# Antibody Fv variants against a response regulator transcription factor

The target was a response regulator transcription factor from Pseudomonadota, possibly a single domain of it: MNAIREVLAGNIYLSASMHEKLARTLTASRKMPTGLISRLSEREFEVLHLIGLGFSTREIAEKLNRSIKTIDAHRANIKEKLDIPNGKELMRFAIQWIESQ

The starting Fv, with heavy (HC) and light (LC) chains each numbered sequentially, was: VH: DVQLQESGPSLVKPSQTLSLTCSVTGDSKTSRSRSWIRKFPGNRLEYMGFVSFNGITDYNPSLKSRISITRDTSKNQYYLDLNSVTTEDTATYYCANLRLSYWGQGTLVTVSA VL: DIVLTQSPATLSVTPGNSVSLSCRASQSVDDNLHWYQQKSHESPRLLIKYASTRLSGIPSRFSGSGSGTDFTLSINSVETEDFGMYFCQQVNSHPFTFGGGTKLEIK

Predicted starting complex, target first:
Amino acid sequence: MNAIREVLAGNIYLSASMHEKLARTLTASRKMPTGLISRLSEREFEVLHLIGLGFSTREIAEKLNRSIKTIDAHRANIKEKLDIPNGKELMRFAIQWIESQ
Amino acid sequence: DVQLQESGPSLVKPSQTLSLTCSVTGDSKTSRSRSWIRKFPGNRLEYMGFVSFNGITDYNPSLKSRISITRDTSKNQYYLDLNSVTTEDTATYYCANLRLSYWGQGTLVTVSA
Amino acid sequence: DIVLTQSPATLSVTPGNSVSLSCRASQSVDDNLHWYQQKSHESPRLLIKYASTRLSGIPSRFSGSGSGTDFTLSINSVETEDFGMYFCQQVNSHPFTFGGGTKLEIK
Repeated sequence: MNAIREVLAGNIYLSASMHEKLARTLTASRKMPTGLISRLSEREFEVLHLIGLGFSTREIAEKLNRSIKTIDAHRANIKEKLDIPNGKELMRFAIQWIESQ
Repeated sequence: DVQLQESGPSLVKPSQTLSLTCSVTGDSKTSRSRSWIRKFPGNRLEYMGFVSFNGITDYNPSLKSRISITRDTSKNQYYLDLNSVTTEDTATYYCANLRLSYWGQGTLVTVSA
Repeated sequence: DIVLTQSPATLSVTPGNSVSLSCRASQSVDDNLHWYQQKSHESPRLLIKYASTRLSGIPSRFSGSGSGTDFTLSINSVETEDFGMYFCQQVNSHPFTFGGGTKLEIK
């Protein structure tokens, strides 16, 4: 959790490929293990991206042509894989990731 | 510090297309997603839409199909096109980063015959 | 669209006094609300993000509070450089929207 909080505090801004940029950004400022970021599936990264752009769960479901239940499941999986405690912190993490791009 | 600069014509005739460019100067470590905002006479602000670093766009429904926001990543430039303008599109136009923590200087565009 | 209603529309204050500016949202935006200052002939300046987080370089006399639908920007001991327009903005869902603004002017 502490490494994710440090990312959410906005101290990282480097970018590369989606996995590599996020990992480099986190490791450069926060000492977060890079392996955590690589655990996201392509679909989970797609959802994370849209969260960071400010779309609601319903909007994401519409954009991806999926049910709201499916998007909620992806959000729950992302939180678990990144050890993020709640939806507010997930949103802040996603926003900071987008802003570092 | 990053500097965003809007450029384009200051006068556009009704029914024409308003076209603006957002250029980045200074710090090269800026995000590659951009939002456009306009401020009408009378101090009303309107969020127009964005283009993300990987090309996703979203536009304010109030602008319907009149708006296009594009980018040229090789030039680090971002573009706003607003079709079929009327005098009600007279405003100061700003570009900003996606979440509006950095704003450009703004450029006044007057739509008048 | 989420409507933000700012009040009062104009607030006259003698420098040195404290003021509170209100922003109310038509539906919950959690803490996804930002405050901007815009002085004459300048671009908007982000003061407070996520309801209560002051940006670096913003004087400590500015503070934000609230969540859900009811938000406040407080300015403790207003200085002459503080006069101008103040806008709130929700970033909870697209399209992002702004309040109509509060003009802070010298009494």

All structures and binding outcomes here were computed, and none was measured in an experiment.

## Around target Gly52 and Leu53

The first variant put tyrosine in place of HC Arg99, a CDR-H3 residue that hydrogen-bonded to the target's Gly52 backbone and lay against Ile95 and Glu99. It was predicted to bind better and became the working design. In a shifted pose, the tyrosine kept those contacts and added a hydrogen bond to the Gly54 backbone. A rigid ring probably suited this partly nonpolar site better than a flexible, charged side chain.

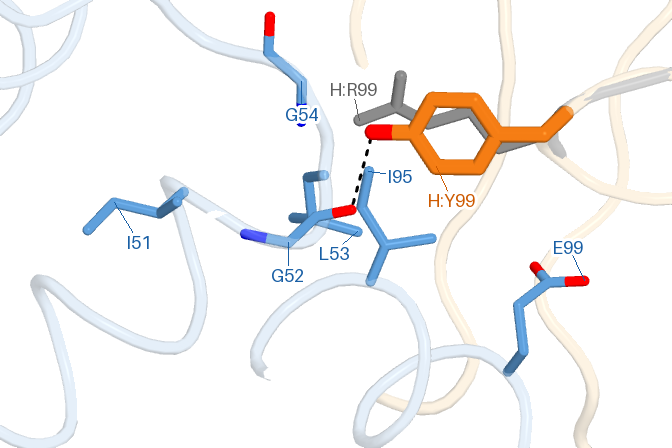
Tyrosine in place of HC Arg99 near target Gly52, Gly54, Ile95 and Glu99, with the old side chain gray, the new one orange and target residues blue. Throughout, dashed lines are the polar contacts of just the one model drawn; the text follows the consensus of the predictions, so the two can differ.

Next came leucine in place of LC His94 in CDR-L3. The histidine rested on target Gly54 and Phe55, hydrogen-bonded to the Leu53 backbone, and used its own backbone to bond with Glu59. This variant came out behind in the prediction. Leucine still met Gly54 and Phe55, but the hydrogen bonds were gone. The pose also moved, bringing HC Ile56 onto target Phe55 and breaking the salt bridge between HC Asp58 and target Lys63. The polar losses may have outweighed the added packing.

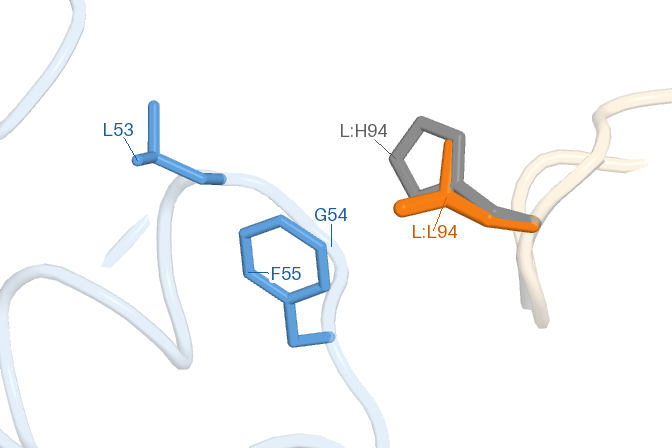
Leucine in place of LC His94, beside target Leu53, Gly54 and Phe55.

Glutamate in place of HC Ser33 altered a CDR-H1 residue that only grazed target Ile98. The mutation was predicted to be deleterious. The glutamate pressed against target Leu53 and the pose shifted, separating HC Phe53 from target Ile98 and HC Asp58 from target Lys63. A larger, charged side chain was probably hard to accommodate among these nonpolar neighbors.

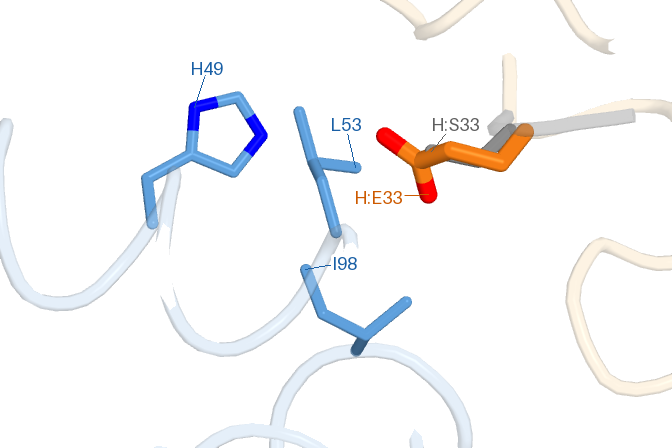
Glutamate in place of HC Ser33, with target His49, Leu53 and Ile98.

## CDR-H2 and target His49

One variant combined aspartate in place of HC Phe53, threonine in place of HC Asn54 and tyrosine in place of LC Ser93. The phenylalanine had nestled among target His49, Trp97, Ile98 and Gln101, the asparagine had hydrogen-bonded to His49, and the serine had brushed Gly54, Ser56 and Glu59. Predicted binding was much worse, and no reliable complex emerged. Trading an aromatic ring for a charge was a plausible cause, though the mutations were not tested separately.

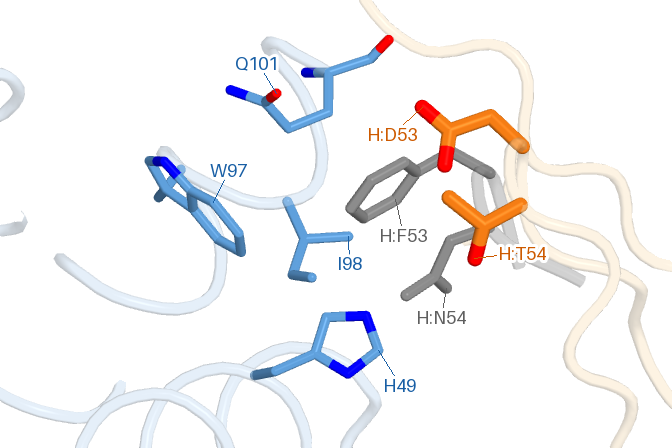
Aspartate in place of HC Phe53 and threonine in place of HC Asn54, near target His49, Trp97, Ile98 and Gln101.

HC Asn54 was then revisited, with leucine in its place and asparagine in place of HC Asp58. The former had bonded to target His49, while the latter had touched Phe55 and paired with Lys63. The pair came out far ahead in the prediction and was carried forward. In the adjusted pose, HC Leu54 lay against target Leu22, Thr25 and His49, and HC Asn58 kept Phe55 without the salt bridge. New hydrogen bonds joined HC Ser52 to target His49 and LC Asn32 to target Arg92. Wider nonpolar contact and better seating may explain the gain, but neither mutation could be credited alone.

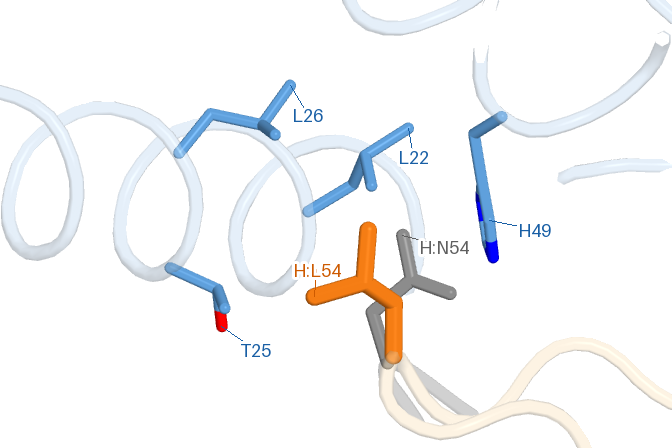
Leucine in place of HC Asn54, among target Leu22, Thr25, Leu26 and His49.

## CDR-H3 and its neighbors

Arginine in place of HC Tyr99 restored the original residue where tyrosine had bonded to the target's Gly52 and Gly54 backbone and touched Ile95 and Glu99. The reversal was predicted to be strongly deleterious. Arginine retained most of these contacts and made a backbone hydrogen bond to Glu99, but missed Gly54. HC Phe53 also left target His49, and LC Asn32 lost its bond to target Arg92. This suggested that the tyrosine helped seat both chains.

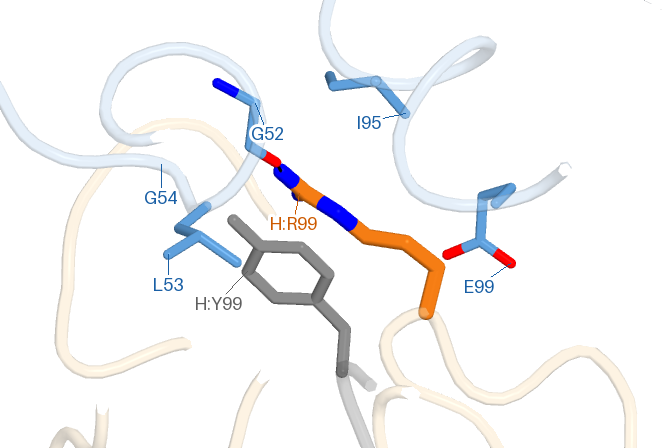
Arginine in place of HC Tyr99, by target Gly52, Gly54, Ile95 and Glu99.

Arginine in place of HC Tyr99 was also tried with tyrosine in place of HC Phe53 and isoleucine in place of HC Leu98. Besides the Gly52 site, this involved the ring lying on target His49, Trp97, Ile98 and Gln101, and a leucine touching target Leu53. The variant fell far behind in the prediction, with no dependable pose. Since the arginine had been costly by itself, little could be inferred about its companions.

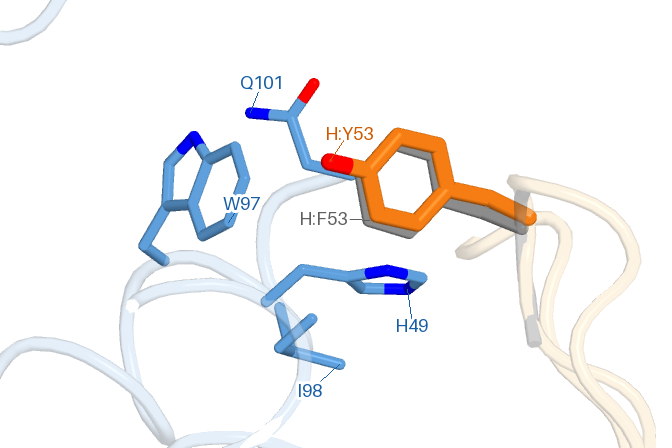
Tyrosine in place of HC Phe53, facing target His49, Trp97, Ile98 and Gln101.

Another variant placed leucine at both HC Ser33, which skimmed target Ile98, and HC Tyr99, which engaged Gly52, Gly54, Ile95 and Glu99. It was predicted to bind much worse, and its placement on the target was uncertain. Leucine lacks tyrosine's ring and hydroxyl, and it may also have crowded the serine's site, so either mutation could have been responsible.

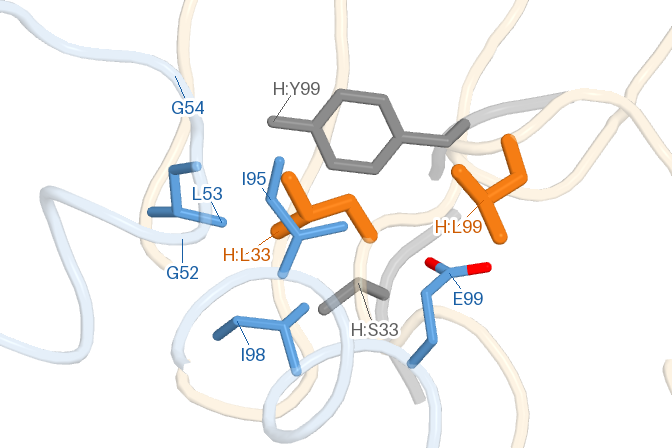
Leucine in place of HC Tyr99 and HC Ser33, near target Gly52, Leu53, Ile95 and Ile98.

## The loops flanking target Leu53 to Phe55

Leucine in place of LC His94 was tried again on the current working design, where histidine bonded to the target's Leu53 backbone and rested on Gly54 and Phe55. This time it was predicted to be neutral, and it was not adopted. Leucine kept the packing and gave up the hydrogen bond. The earlier penalty may have depended on the Glu59 bond and Lys63 salt bridge, which this design already lacked.

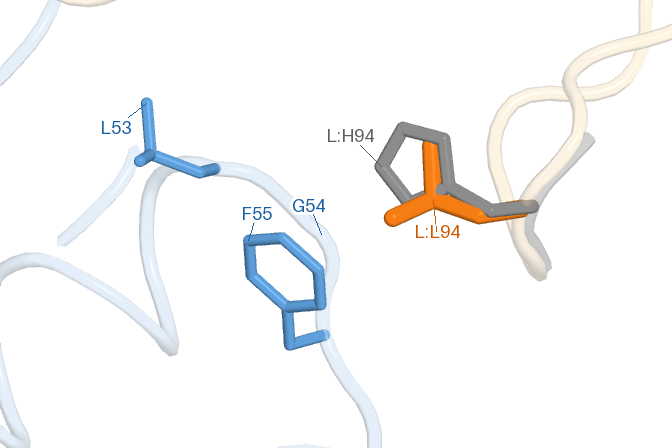
Leucine in place of LC His94, next to target Leu53, Gly54 and Phe55.

Leucine in place of HC Tyr59, which had no consistent target contact, was paired with phenylalanine in place of HC Leu98, which touched target Leu53. The prediction put this variant far behind and gave no trustworthy complex. The ring may have been too bulky, or losing the tyrosine may have unsettled CDR-H2.

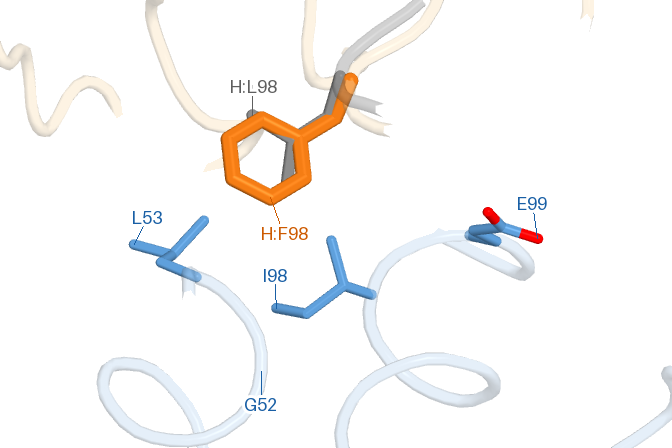
Phenylalanine in place of HC Leu98, near target Gly52, Leu53, Ile98 and Glu99.

The following variant had isoleucine in place of HC Leu98, glutamine in place of LC Asn32 and leucine in place of LC His94. The old residues had, respectively, touched target Leu53, bonded to Arg92, and bonded to the Leu53 backbone while lying on Gly54 and Phe55. Together the mutations were predicted to be beneficial, and this became the working design. HC Ile98 only brushed target Leu53, Ile98 and Glu99, LC Gln32 exchanged the Arg92 bond for packing on Met91, and LC Leu94 stayed on Gly54 and Phe55. HC Leu54 also reached target Phe45. Because LC Leu94 had been neutral alone, the gain probably came from the other mutations or from the combination.

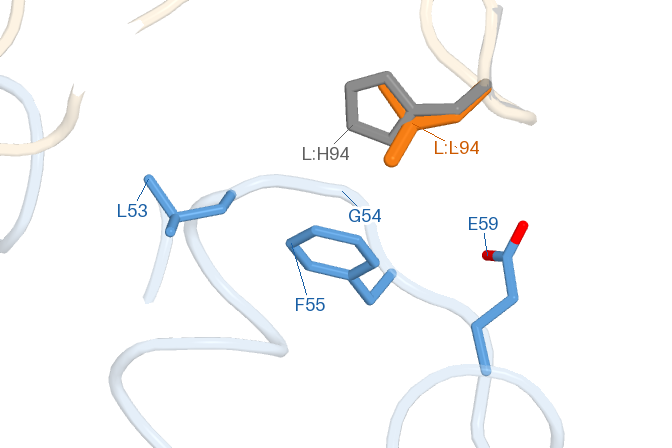
Leucine in place of LC His94, with target Leu53, Gly54, Phe55 and Glu59.

## The target helix from Lys88 to Gln101

Asparagine in place of HC Tyr99 was combined with isoleucine in place of LC Asp30. The tyrosine now bonded to the target's Gly52 backbone and touched Ile95 and Glu99, while the aspartate formed a salt bridge with Lys88. Predicted binding dropped sharply, leaving no credible pose. The shorter asparagine probably could not fill the tyrosine's site, and isoleucine offered the lysine no countercharge.

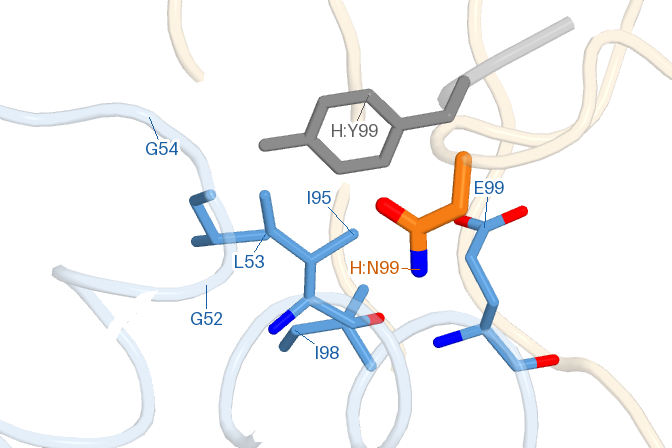
Asparagine in place of HC Tyr99, near target Gly52, Ile95 and Glu99.

One heavy-chain variant carried tyrosine in place of HC Arg32, leucine in place of HC Phe50 and tyrosine in place of HC Phe53. The arginine had touched target Gln101 and bonded to its backbone, HC Phe50 had covered Leu53 and Phe55, and HC Phe53 had met His49, Trp97, Ile98 and Gln101. The set was predicted to be highly deleterious and could not be placed reliably. Lost packing or a lost hydrogen bond may have contributed, but no single cause stood out.

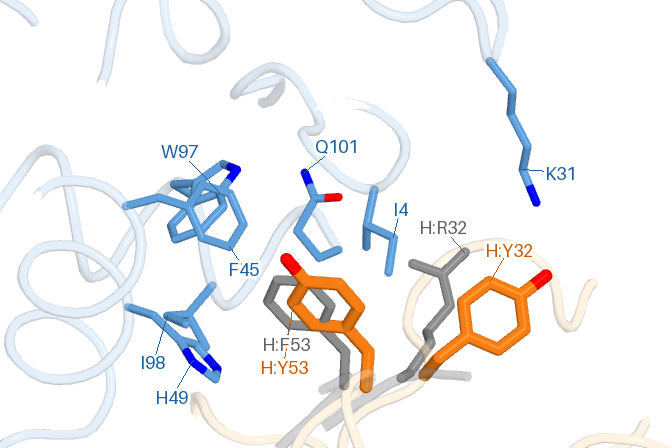
Tyrosine in place of HC Phe53 and HC Arg32, around target His49, Trp97, Ile98 and Gln101.

On the light chain, tyrosines in place of LC Asp30 and LC Asp31 were tried with glutamate in place of LC Tyr50. Both aspartates had paired with target Lys88, LC Asp31 also with Arg92, and LC Tyr50 had lain against Arg92. This variant was predicted to bind far worse, with its pose unresolved. The new glutamate apparently could not make up for losing the acidic pair and the ring beside this basic patch.

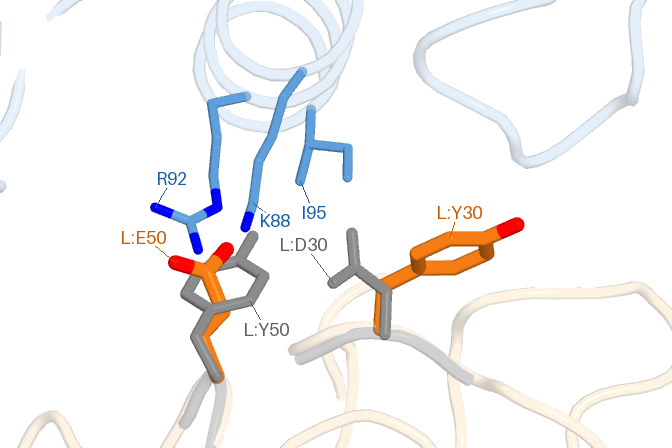
Glutamate in place of LC Tyr50 and tyrosine in place of LC Asp30, near target Lys88, Arg92 and Ile95.

## Target Phe55 and the surrounding loops

Methionine in place of HC Asn58 came with lysines in place of HC Ile98 and LC Leu94. The asparagine had touched target Phe55, the isoleucine had grazed Leu53, Ile98 and Glu99, and the leucine had rested on Gly54 and Phe55. The variant landed far behind in the prediction, without a convincing complex. Burying positive charges near the target's Leu53 and Phe55 was a possible cause.

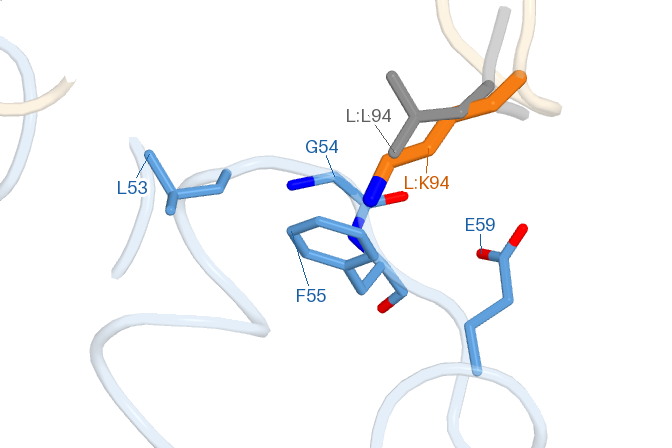
Lysine in place of LC Leu94, beside target Leu53, Gly54, Phe55 and Glu59.

Phenylalanine in place of HC Leu100 changed a CDR-H3 residue with no lasting target contact. Even alone, it was predicted to be severely deleterious, and no firm pose was found. Interface contacts did not explain this, though the larger ring may have disturbed the loop or the pairing of the chains.

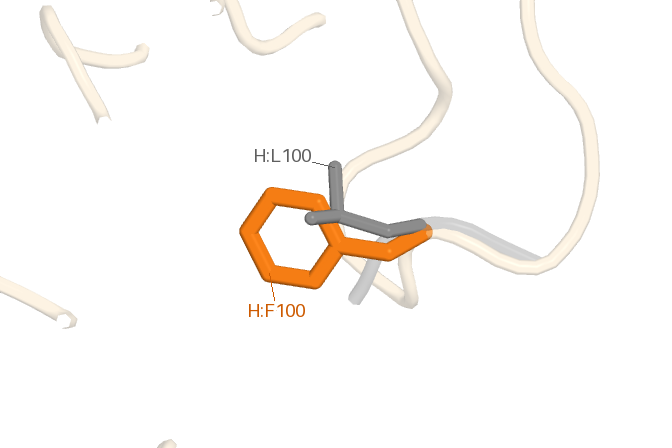
Phenylalanine in place of HC Leu100, with no target residue close enough to be drawn.

A further variant used arginine in place of HC Asn58, glycine in place of LC Tyr50 and phenylalanine in place of LC Leu94. These residues had touched target Phe55, Arg92, and Gly54 with Phe55, respectively. It was predicted to bind worse. The arginine kept Phe55, bonded to the Leu53 and Gly54 backbone and paired with Glu59, but neither new LC residue held a steady contact. HC Leu54 traded target Phe45 for Leu22 and HC Ile56 gained Met18, while HC Phe50 lost Phe55 and LC Gln32 lost Met91. The new bonds seemingly did not repay the lost packing.

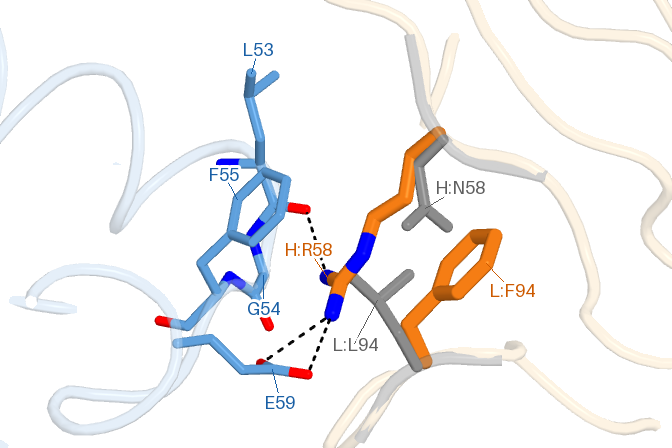
Arginine in place of HC Asn58 and phenylalanine in place of LC Leu94, near target Leu53, Gly54, Phe55 and Glu59.

Threonine in place of HC Phe53 was joined by valine in place of HC Leu54 and histidine in place of LC Asp31. The phenylalanine had contacted target His49, Trp97, Ile98 and Gln101, the leucine Phe45 and His49, and the aspartate had paired with Lys88 and Arg92. The prediction was much less favorable and yielded no secure pose. Shorter CDR-H2 side chains and the missing negative charge probably weakened separate parts of the interface at once.

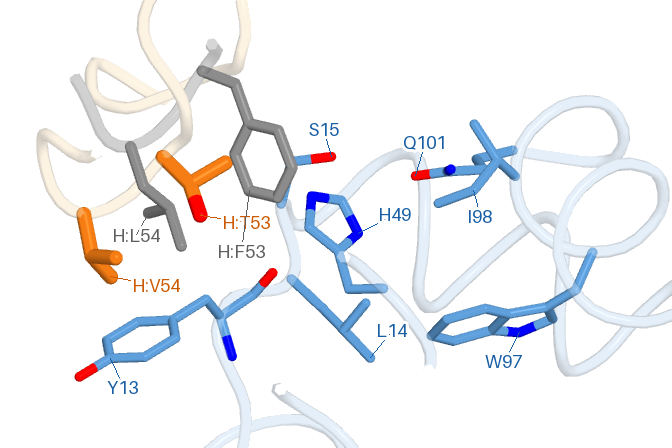
Threonine in place of HC Phe53 and valine in place of HC Leu54, with target His49, Trp97, Ile98 and Gln101.

## The whole interface

The best design carried HC Leu54, Asn58, Ile98 and Tyr99 with LC Gln32 and Leu94. It was predicted to bind far better than the starting Fv, with a confidently modelled interface.

Its sequence was: VH: DVQLQESGPSLVKPSQTLSLTCSVTGDSKTSRSRSWIRKFPGNRLEYMGFVSFLGITNYNPSLKSRISITRDTSKNQYYLDLNSVTTEDTATYYCANIYLSYWGQGTLVTVSA VL: DIVLTQSPATLSVTPGNSVSLSCRASQSVDDQLHWYQQKSHESPRLLIKYASTRLSGIPSRFSGSGSGTDFTLSINSVETEDFGMYFCQQVNSLPFTFGGGTKLEIK

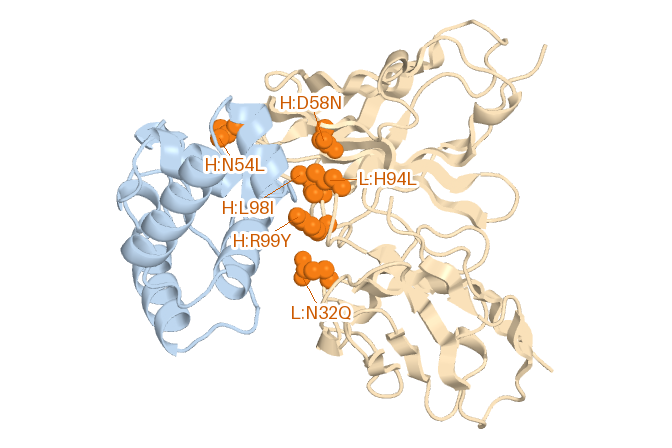
The whole final complex, with the target pale blue, the binder pale orange and the side chains that differ from the start as orange spheres.

The predictions favored a largely nonpolar center with polar contacts around it. The clearest preference was for tyrosine at HC 99, bonding to the target's Gly52 backbone and lying on Ile95 and Glu99. In CDR-H2, they favored designs with HC Phe50 over target Leu53 and Phe55, HC Phe53 among His49, Trp97 and Ile98, and HC Leu54 against Phe45 and His49. Neutral HC Asn58 and LC Leu94 sufficed beside target Phe55. The target's Lys88 and Arg92 were matched by acidic LC Asp30 and Asp31 and the ring of LC Tyr50, with LC Gln32 on Met91 and HC Arg32 bonding to Gln101. Most of these preferences rested on modelled contacts and combined mutations.

Single mutations in the predictions argued against arginine at HC 99, glutamate at HC 33 and phenylalanine at HC 100. Combined ones suggested, less firmly, avoiding replacement of HC Phe53, loss of the light-chain aspartates, and bulky or charged side chains at HC 98 and LC 94.